# Substitutions in a nanobody against an ArnR1-like protein

The target is an ArnR1-like winged helix-turn-helix domain-containing protein from Methanomicrobia.

Target sequence: MAAKNERKLEVLKFVDQEGEVTSDQLVDTFGMEVHNARMQLQRYWQAGLLYRRMINRKMKQRAYKISEKGLDRISWLEENNQTFSARMRRIVKRMGKRMIT

Starting nanobody, numbered sequentially rather than by an antibody scheme: EVQLVESGGGLVQPGGSLRLSCAASGGITSLDIRGWFRQAPGKEREFVAAINWGSGSTAYADSVKGRFTISADNSKNTAYLQMNSLKPEDTAVYYCAKIYSVSRVDWGQGTLVTVSS

This is the structural model for those sequences.
Amino acid sequence: MAAKNERKLEVLKFVDQEGEVTSDQLVDTFGMEVHNARMQLQRYWQAGLLYRRMINRKMKQRAYKISEKGLDRISWLEENNQTFSARMRRIVKRMGKRMIT
Amino acid sequence: EVQLVESGGGLVQPGGSLRLSCAASGGITSLDIRGWFRQAPGKEREFVAAINWGSGSTAYADSVKGRFTISADNSKNTAYLQMNSLKPEDTAVYYCAKIYSVSRVDWGQGTLVTVSS
């Protein structure tokens, strides 16, 4: 299995790219076991990273879409591959441009 | 709504020390970056130090490396800035920040640090 942080980033980016996903799409895309796919989406929803809605009440099927907190999490995870000092220099530079106006 | 309350500012002689505290309201997440910025009279607000709450990694501005130390107390939802070997050029209003992204930062009200004979 990929490292947990890499898999989380891949899944969250997939949800963002697709707009809205079901657990079956995670199974098909990442080769996940069905229970693991359901649990991952549930954990991300519980953490506020995704919104969800019921799309089939009889089958208890849910669809998930990325939240604002989820988008911020993606940005944060993409920057994890840099040293924290380098990342902070980049963040501060970007903040400075926003704070000018 | 998150509130950040700074404390520990004051007047100190060159070479002295101060410890700033920033208590935050609201929840803690492992993704939080807590930091300190400062603004001297007539200058723009500048970065001082930050800590990644989840990993414990720290970052410092070059002008404070070796003299300032940022730390965190998870149980009190509080970040600290230990400032040693203070110089007159460290005089500024120090702002605590909770950084969620480049576009979303919660700021404290600021605490004044004056380094003067």

All structures and all gains or losses in binding described here are computed predictions, and none has been checked by experiment.

Variant 1. The nanobody's CDR2 receives Thr58Trp, and the result is level with the starting design by the score. Thr58 only grazes the target's Phe84 and Ser85, whereas the much larger tryptophan lies against Asn5, Glu6, Leu9 and Asn81 in a shifted pose. New hydrogen bonds also form, from the binder's Ser55 backbone, Ser57 and Tyr60 to the target's Asn5, Asn80 and Glu6, respectively. The contacts do not explain why these additions bring no net gain. The starting design remains the running best.

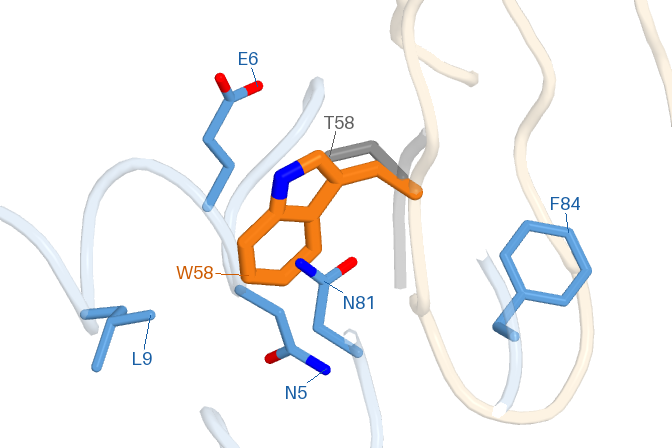
Thr58Trp near the target's Asn5, Glu6, Leu9, Asn81 and Phe84, with the old binder laid onto the new pose; the old side chain is gray, the new one orange and target residues blue. Each close-up shows one of several predicted models, with close polar atoms joined by dashes; the discussion ignores those that don't recur across predictions.

Variant 2. Thr58Arg in CDR2, together with Val102Ser and Ser103Gly in CDR3, is inferior by the score. No reliable pose emerges, so only the old contacts can be read. The binder's Val102 rests on the target's Ile91 and Arg94, and Ser103 rests on Arg98. Shrinking both may remove useful packing, while an added arginine may be unwelcome on an already basic target. The three effects cannot be separated, and none of the substitutions is kept.

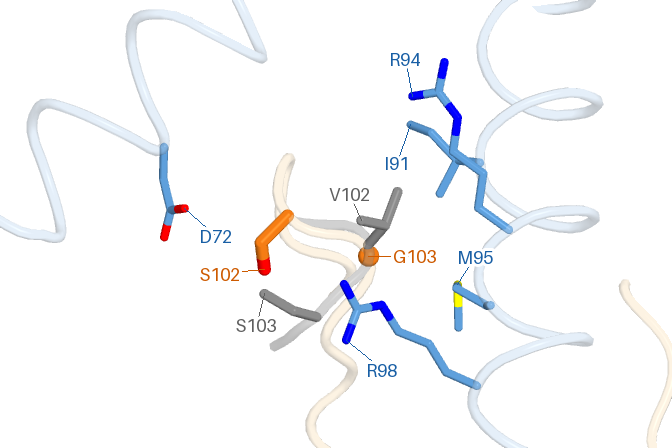
Val102Ser and Ser103Gly laid onto the earlier design's pose, with the target's Asp72, Ile91, Arg94, Met95 and Arg98.

Variant 3. With Thr58Trp, Ala59Tyr and Val102Ala combined, the modelled interface improves. The pose shifts, and Trp58 again covers the target's Asn5, Glu6, Leu9 and Asn81, now adding a backbone hydrogen bond to Asn81. Tyr59 keeps the alanine's contacts with the target's Phe84, Ser85 and Met88 and extends to Arg89, while Ala102 still reaches Ile91 and Arg94. The binder's Ser55 backbone bonds to Asn5 and its Tyr60 to Glu6, although its Phe47 leaves Met88. Since Thr58Trp alone made no difference, the gain appears to need at least one of the other substitutions, plausibly the ring at 59. All three enter the running best.

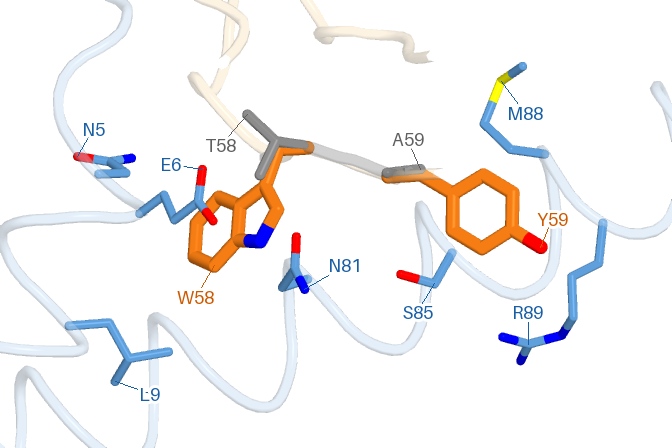
Ala59Tyr and Thr58Trp, with the old binder laid onto the new pose, beside the target's Asn5, Glu6, Leu9, Asn81, Ser85, Met88 and Arg89.

Variant 4. The single CDR2 substitution Ser57Met is superior to the running best by the score. Serine touches only the target's Phe84, but methionine spans Trp76, Asn80, Asn81 and Phe84. A long, flexible, sulfur-containing side chain fits well against aromatic rings, so the gain probably comes from covering surface that serine cannot reach. The nanobody's framework Ser71 also comes to rest on the target's Ala3. Met57 is carried forward.

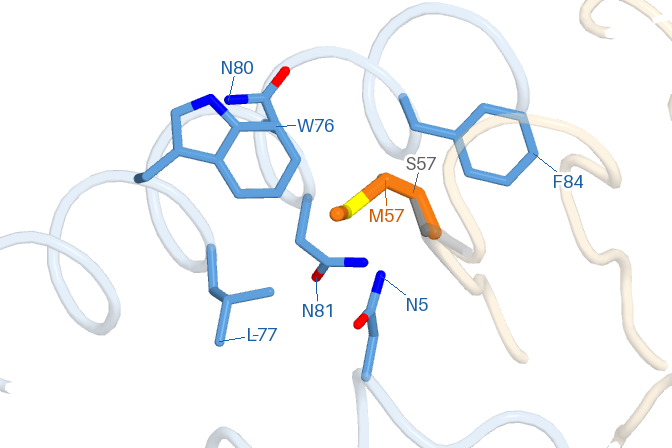
Ser57Met among the target's Asn5, Trp76, Leu77, Asn80, Asn81 and Phe84.

Variant 5. Met57Ser, Trp58Thr and Tyr59Ala return three CDR2 positions to their starting residues, and the modelled interface deteriorates sharply. Ser57 makes a hydrogen bond to the target's Asn81 but gives up Trp76 and Asn80. Thr58 merely brushes Phe84 and Ser85, and Ala59 falls short of Arg89. As the pose moves, the binder's Phe37, Phe47 and Ala50 pick up contacts with Val92, Met88 and Phe84, respectively, but its links to Ala3, Asn5 and Glu6 disappear. As a group, the three large side chains seem to hold the nanobody against the target's N-terminal helix. The running best keeps them.

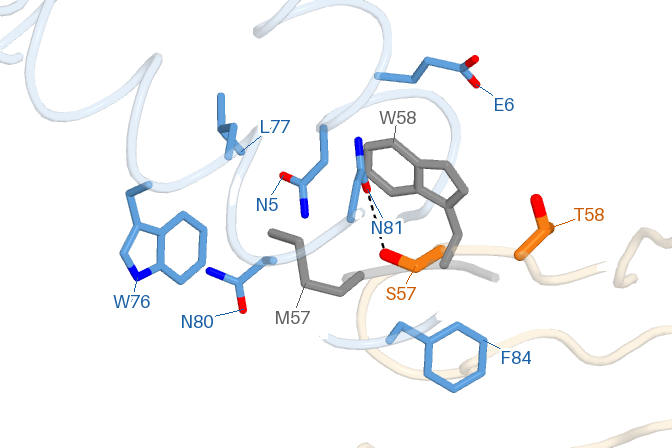
Trp58Thr and Met57Ser with the target's Asn5, Glu6, Trp76, Leu77, Asn80, Asn81 and Phe84.

Variant 6. Ser55Lys, also in CDR2, improves the modelled interface. The backbone at this position keeps its hydrogen bond to the target's Asn5, and the lysine adds a bond to Asn80. Next door, the backbone of the binder's Gly56 now bonds to Asn5 as well. The likely benefit is reach, since a long side chain ending in a hydrogen-bond donor can engage Asn80 while the loop stays on Asn5. Lys55 joins the running best.

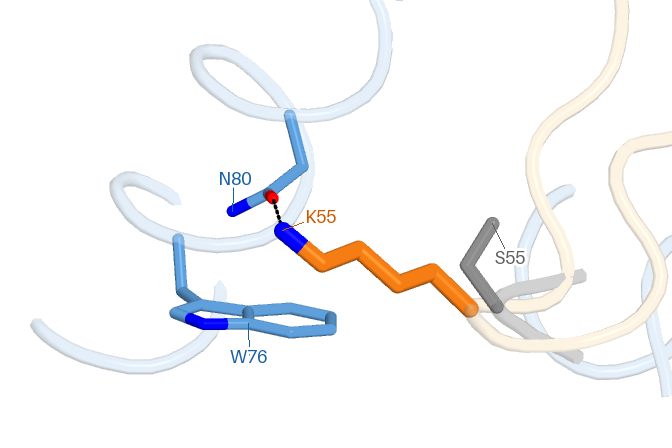
Ser55Lys beside the target's Trp76 and Asn80.

Variant 7. The CDR2 set Asn52Gly, Lys55Ser and Trp58Thr is far inferior by the score. The complex cannot be modelled with confidence. In the running best, Asn52 lies on the target's Phe84, Lys55 bonds to Asn80, and Trp58 covers the patch from Asn5 to Asn81. Each replacement is smaller, so the loop probably loses several supports at once, though this variant cannot show which matters most. The set is discarded.

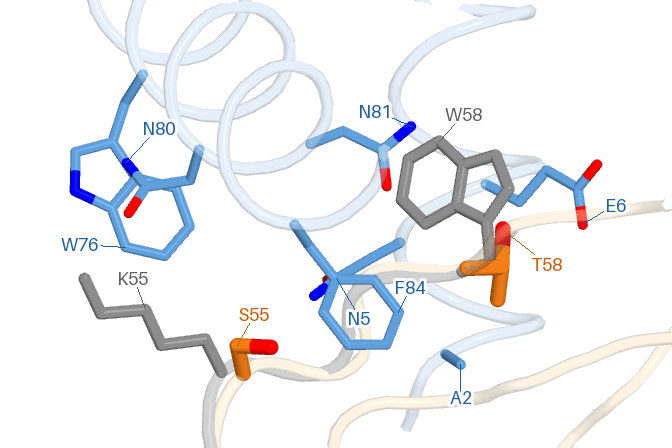
Trp58Thr and Lys55Ser laid onto the earlier design's pose, with the target's Ala2, Asn5, Glu6, Trp76, Asn80, Asn81 and Phe84.

Variant 8. Tyr59Phe leaves the modelled interface essentially unchanged. Phenylalanine meets the same target residues as tyrosine: Phe84, Ser85, Met88 and Arg89. The two side chains differ only by a hydroxyl group, which suggests that the ring does the work here and the hydroxyl adds little. With nothing gained, the running best retains Tyr59.

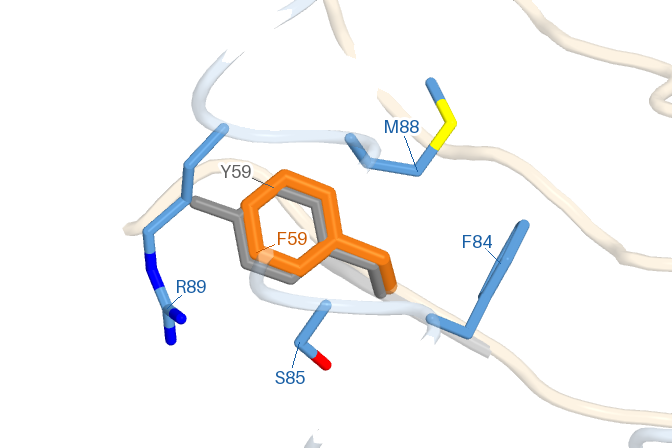
Tyr59Phe against the target's Phe84, Ser85, Met88 and Arg89.

Variant 9. Ile33Tyr in CDR1, Trp58Phe in CDR2 and Val105Gly in CDR3 together cause a large deterioration in the modelled interface. No dependable pose is found. Tyrosine may be too bulky where Ile33 sits on the target's Phe84 and Met88, and phenylalanine may cover less of the Asn5, Glu6, Leu9 and Asn81 patch than tryptophan. Val105 has only a marginal contact with the target's Met95, but glycine could loosen the loop. Any of these might be responsible, and all are dropped.

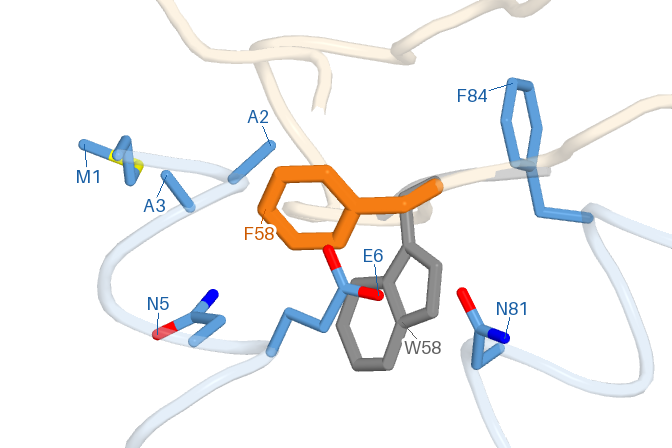
Trp58Phe laid onto the earlier design's pose, with the target's Met1, Ala2, Ala3, Asn5, Glu6, Asn81 and Phe84.

Variant 10. The combination of Ile33Asp, Met57Ser and Trp58Thr is also markedly inferior by the score. Again the pose is too uncertain to interpret. Aspartate would put a charge against the target's nonpolar Phe84 and Met88, which is generally costly because the charge must shed its water. The other two substitutions remove the side chains that reach the target's Trp76 and Leu9. The loss cannot be assigned to any one of them, and the running best stands.

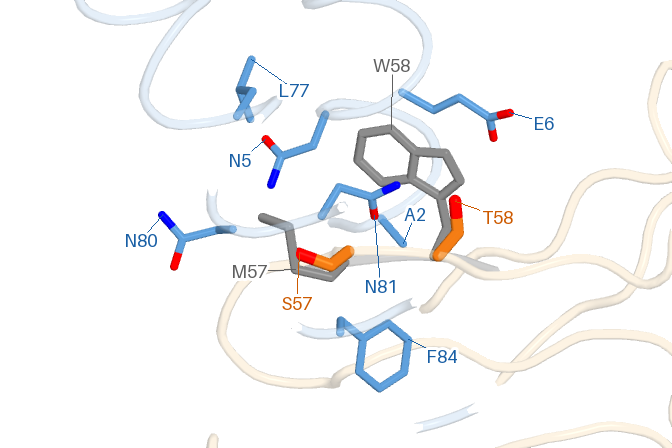
Met57Ser and Trp58Thr laid onto the earlier design's pose, with the target's Ala2, Asn5, Glu6, Leu77, Asn80, Asn81 and Phe84.

Variant 11. When CDR2 receives Gly56Glu, the modelled interface deteriorates substantially. The glutamate itself finds partners on the target: a salt bridge with Lys8, packing against Leu77 and a backbone hydrogen bond to Asn81. But the pose shifts and the glycine's bond to Asn5 is gone. The binder's Lys55 loses its bonds to both Asn5 and Asn80, and its Ile51 leaves Ala2. Glycine probably allows a close approach or a backbone shape that glutamate cannot match, and the new salt bridge does not appear to repay the disruption. Gly56 stays.

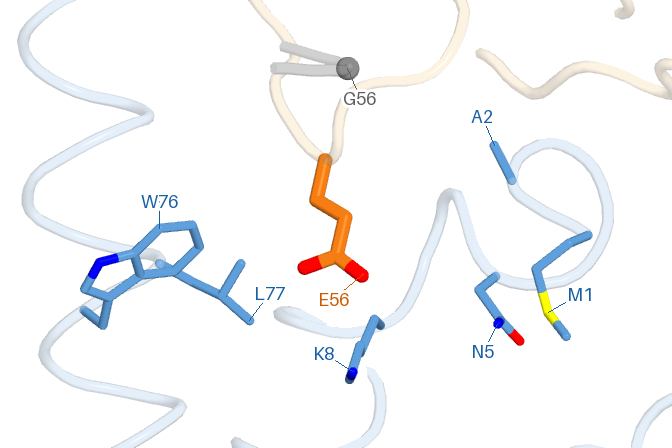
Gly56Glu near the target's Met1, Ala2, Asn5, Lys8, Trp76 and Leu77.

Variant 12. Trp58Thr, made on its own, is far inferior to the running best by the score. Without the tryptophan's packing on the target's Asn5, Glu6, Leu9 and Asn81, no convincing pose is obtained. This substitution could therefore account for much of the loss in variants 5, 7 and 10. It also shows how context matters: installing tryptophan in the starting design changed little, yet removing it now is very costly, presumably because the surrounding substitutions rely on the pose it supports. Trp58 is retained.

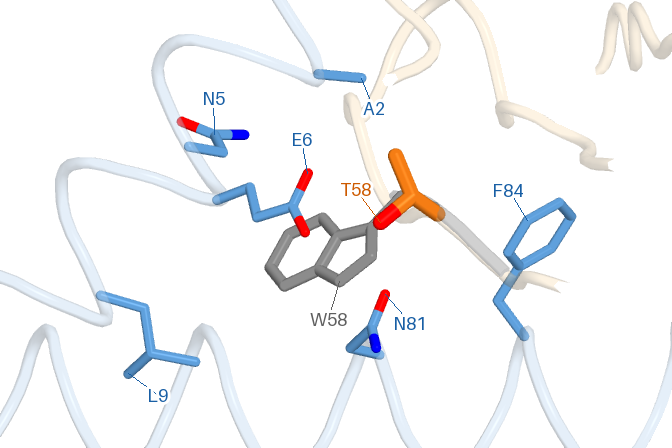
Trp58Thr laid onto the earlier design's pose, with the target's Ala2, Asn5, Glu6, Leu9, Asn81 and Phe84.

Variant 13. With Tyr59Asn, the modelled interface suffers a steep deterioration. The variant has no trustworthy pose. Tyrosine lies across the target's Phe84, Ser85, Met88 and Arg89, and a short polar amide is probably a poor match for this partly hydrophobic surface. Taken with the tolerance for phenylalanine, the result suggests that position 59 does best with an aromatic ring. The substitution is not kept.

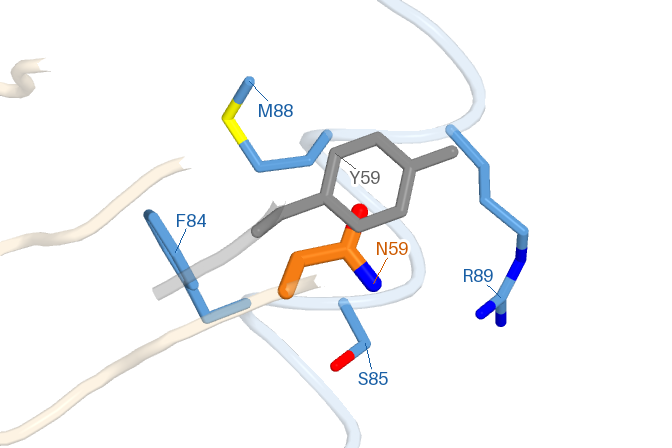
Tyr59Asn with the target's Phe84, Ser85, Met88 and Arg89.

Variant 14. Ile33Leu, an exchange of isomers in CDR1, is inferior by a wide margin in the score. Isoleucine touches both Phe84 and Met88 of the target, while leucine touches only Phe84. Farther away, the binder's Lys55 loses its hydrogen bond to Asn80 and its Ala102 loses contact with Ile91. Because the two side chains are equally large and similarly hydrophobic, shape is the likely cause: isoleucine branches closer to the backbone and may seat the nanobody more snugly. The running best keeps Ile33.

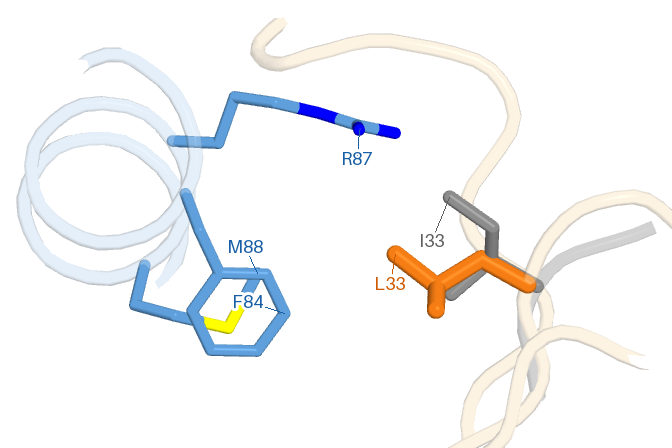
Ile33Leu, with the old binder laid onto the new pose, beside the target's Phe84, Arg87 and Met88.

Variant 15. Tyr59Phe is paired with the CDR3 substitutions Ala102Leu and Val105Ile, and the modelled interface deteriorates greatly. The placement of the nanobody becomes uncertain. Tyr59Phe was harmless alone, so suspicion falls on the enlarged CDR3 residues. Leucine may crowd the target's Ile91 and Arg94, where both alanine and valine have fitted, or isoleucine may sit badly near Met95. Neither is tested separately, and none of the three is carried forward.

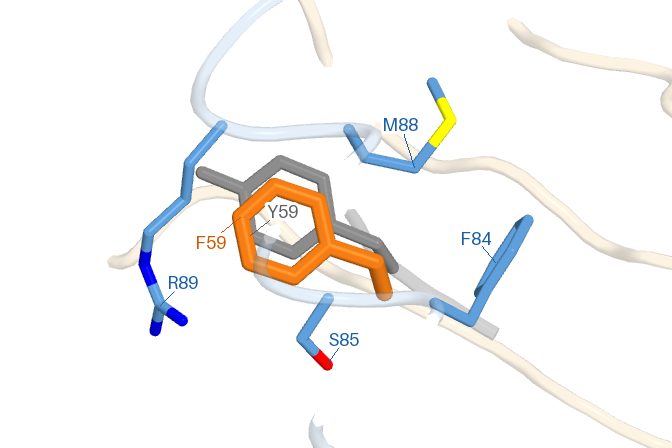
Tyr59Phe with the target's Phe84, Ser85, Met88 and Arg89.

Variant 16. Asn52Met in CDR2 is about equal to the running best by the score. Both side chains rest on the target's Phe84, and the longer methionine finds no additional partner. The position seems to accept either a polar or a nonpolar residue against this ring. Asn52 remains in place.

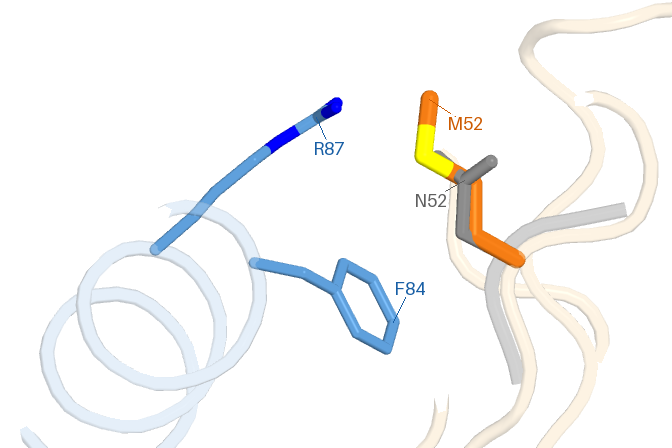
Asn52Met beside the target's Phe84 and Arg87.

Variant 17. Ser103Asp in CDR3 makes no appreciable difference to the modelled interface. Aspartate keeps the serine's packing on the target's Arg98 and adds a salt bridge to it. The charges are complementary, but an ion pair at the edge of an interface competes with water, which may be why no gain appears. The running best keeps Ser103.

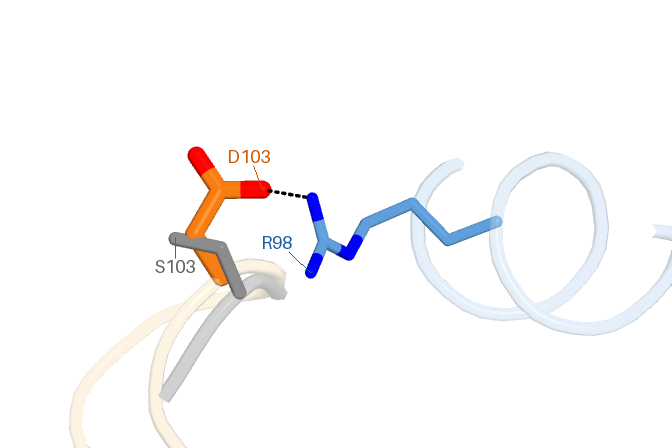
Ser103Asp beside the target's Arg98.

The best design overall is variant 6, which carries Ser55Lys, Ser57Met, Thr58Trp, Ala59Tyr and Val102Ala. It is far superior to the starting design by the score, although its predicted interface is only moderately confident.

Final nanobody sequence: EVQLVESGGGLVQPGGSLRLSCAASGGITSLDIRGWFRQAPGKEREFVAAINWGKGMWYYADSVKGRFTISADNSKNTAYLQMNSLKPEDTAVYYCAKIYSASRVDWGQGTLVTVSS

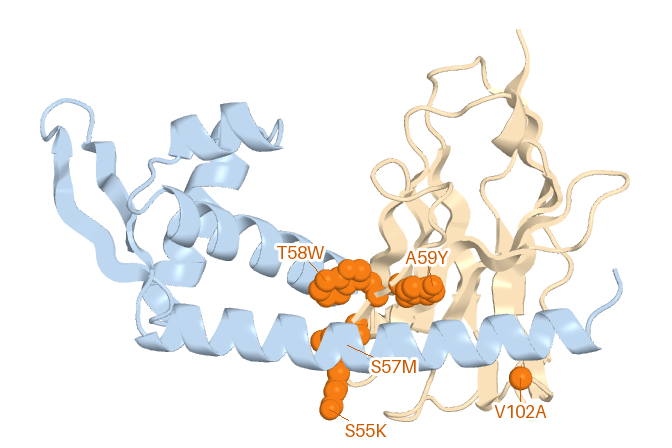
The whole final complex, with the target pale blue, the binder pale orange and the side chains that differ from the start as orange spheres.

Against this target, the predictions favor a nanobody that covers the hydrophobic helical face around Phe84 and Met88 while also gripping the N-terminal helix around Asn5, Glu6 and Leu9. CDR2 carries most of this interface. It does best with tryptophan at 58 to bridge the two regions, an aromatic ring at 59, methionine at 57 to reach the target's Trp76, and lysine at 55 to bond with Asn80. Glycine at 56 and isoleucine at 33 appear to supply a close fit. CDR3 and the framework extend the contact along the target's Ile91, Val92, Met95 and Arg98, with alanine sufficient at binder position 102, while positions 52 and 103 allow some variation.

The predictions disfavor threonine at 58 once the loop is remodelled, a short polar residue at 59, glutamate at 56 and even leucine at 33. Enlarging 102 and 105 together also looks risky. Neither new salt bridge brings a predicted gain, so the results favor well-fitted packing and an intact CDR2 hydrogen-bond network over added charge pairs.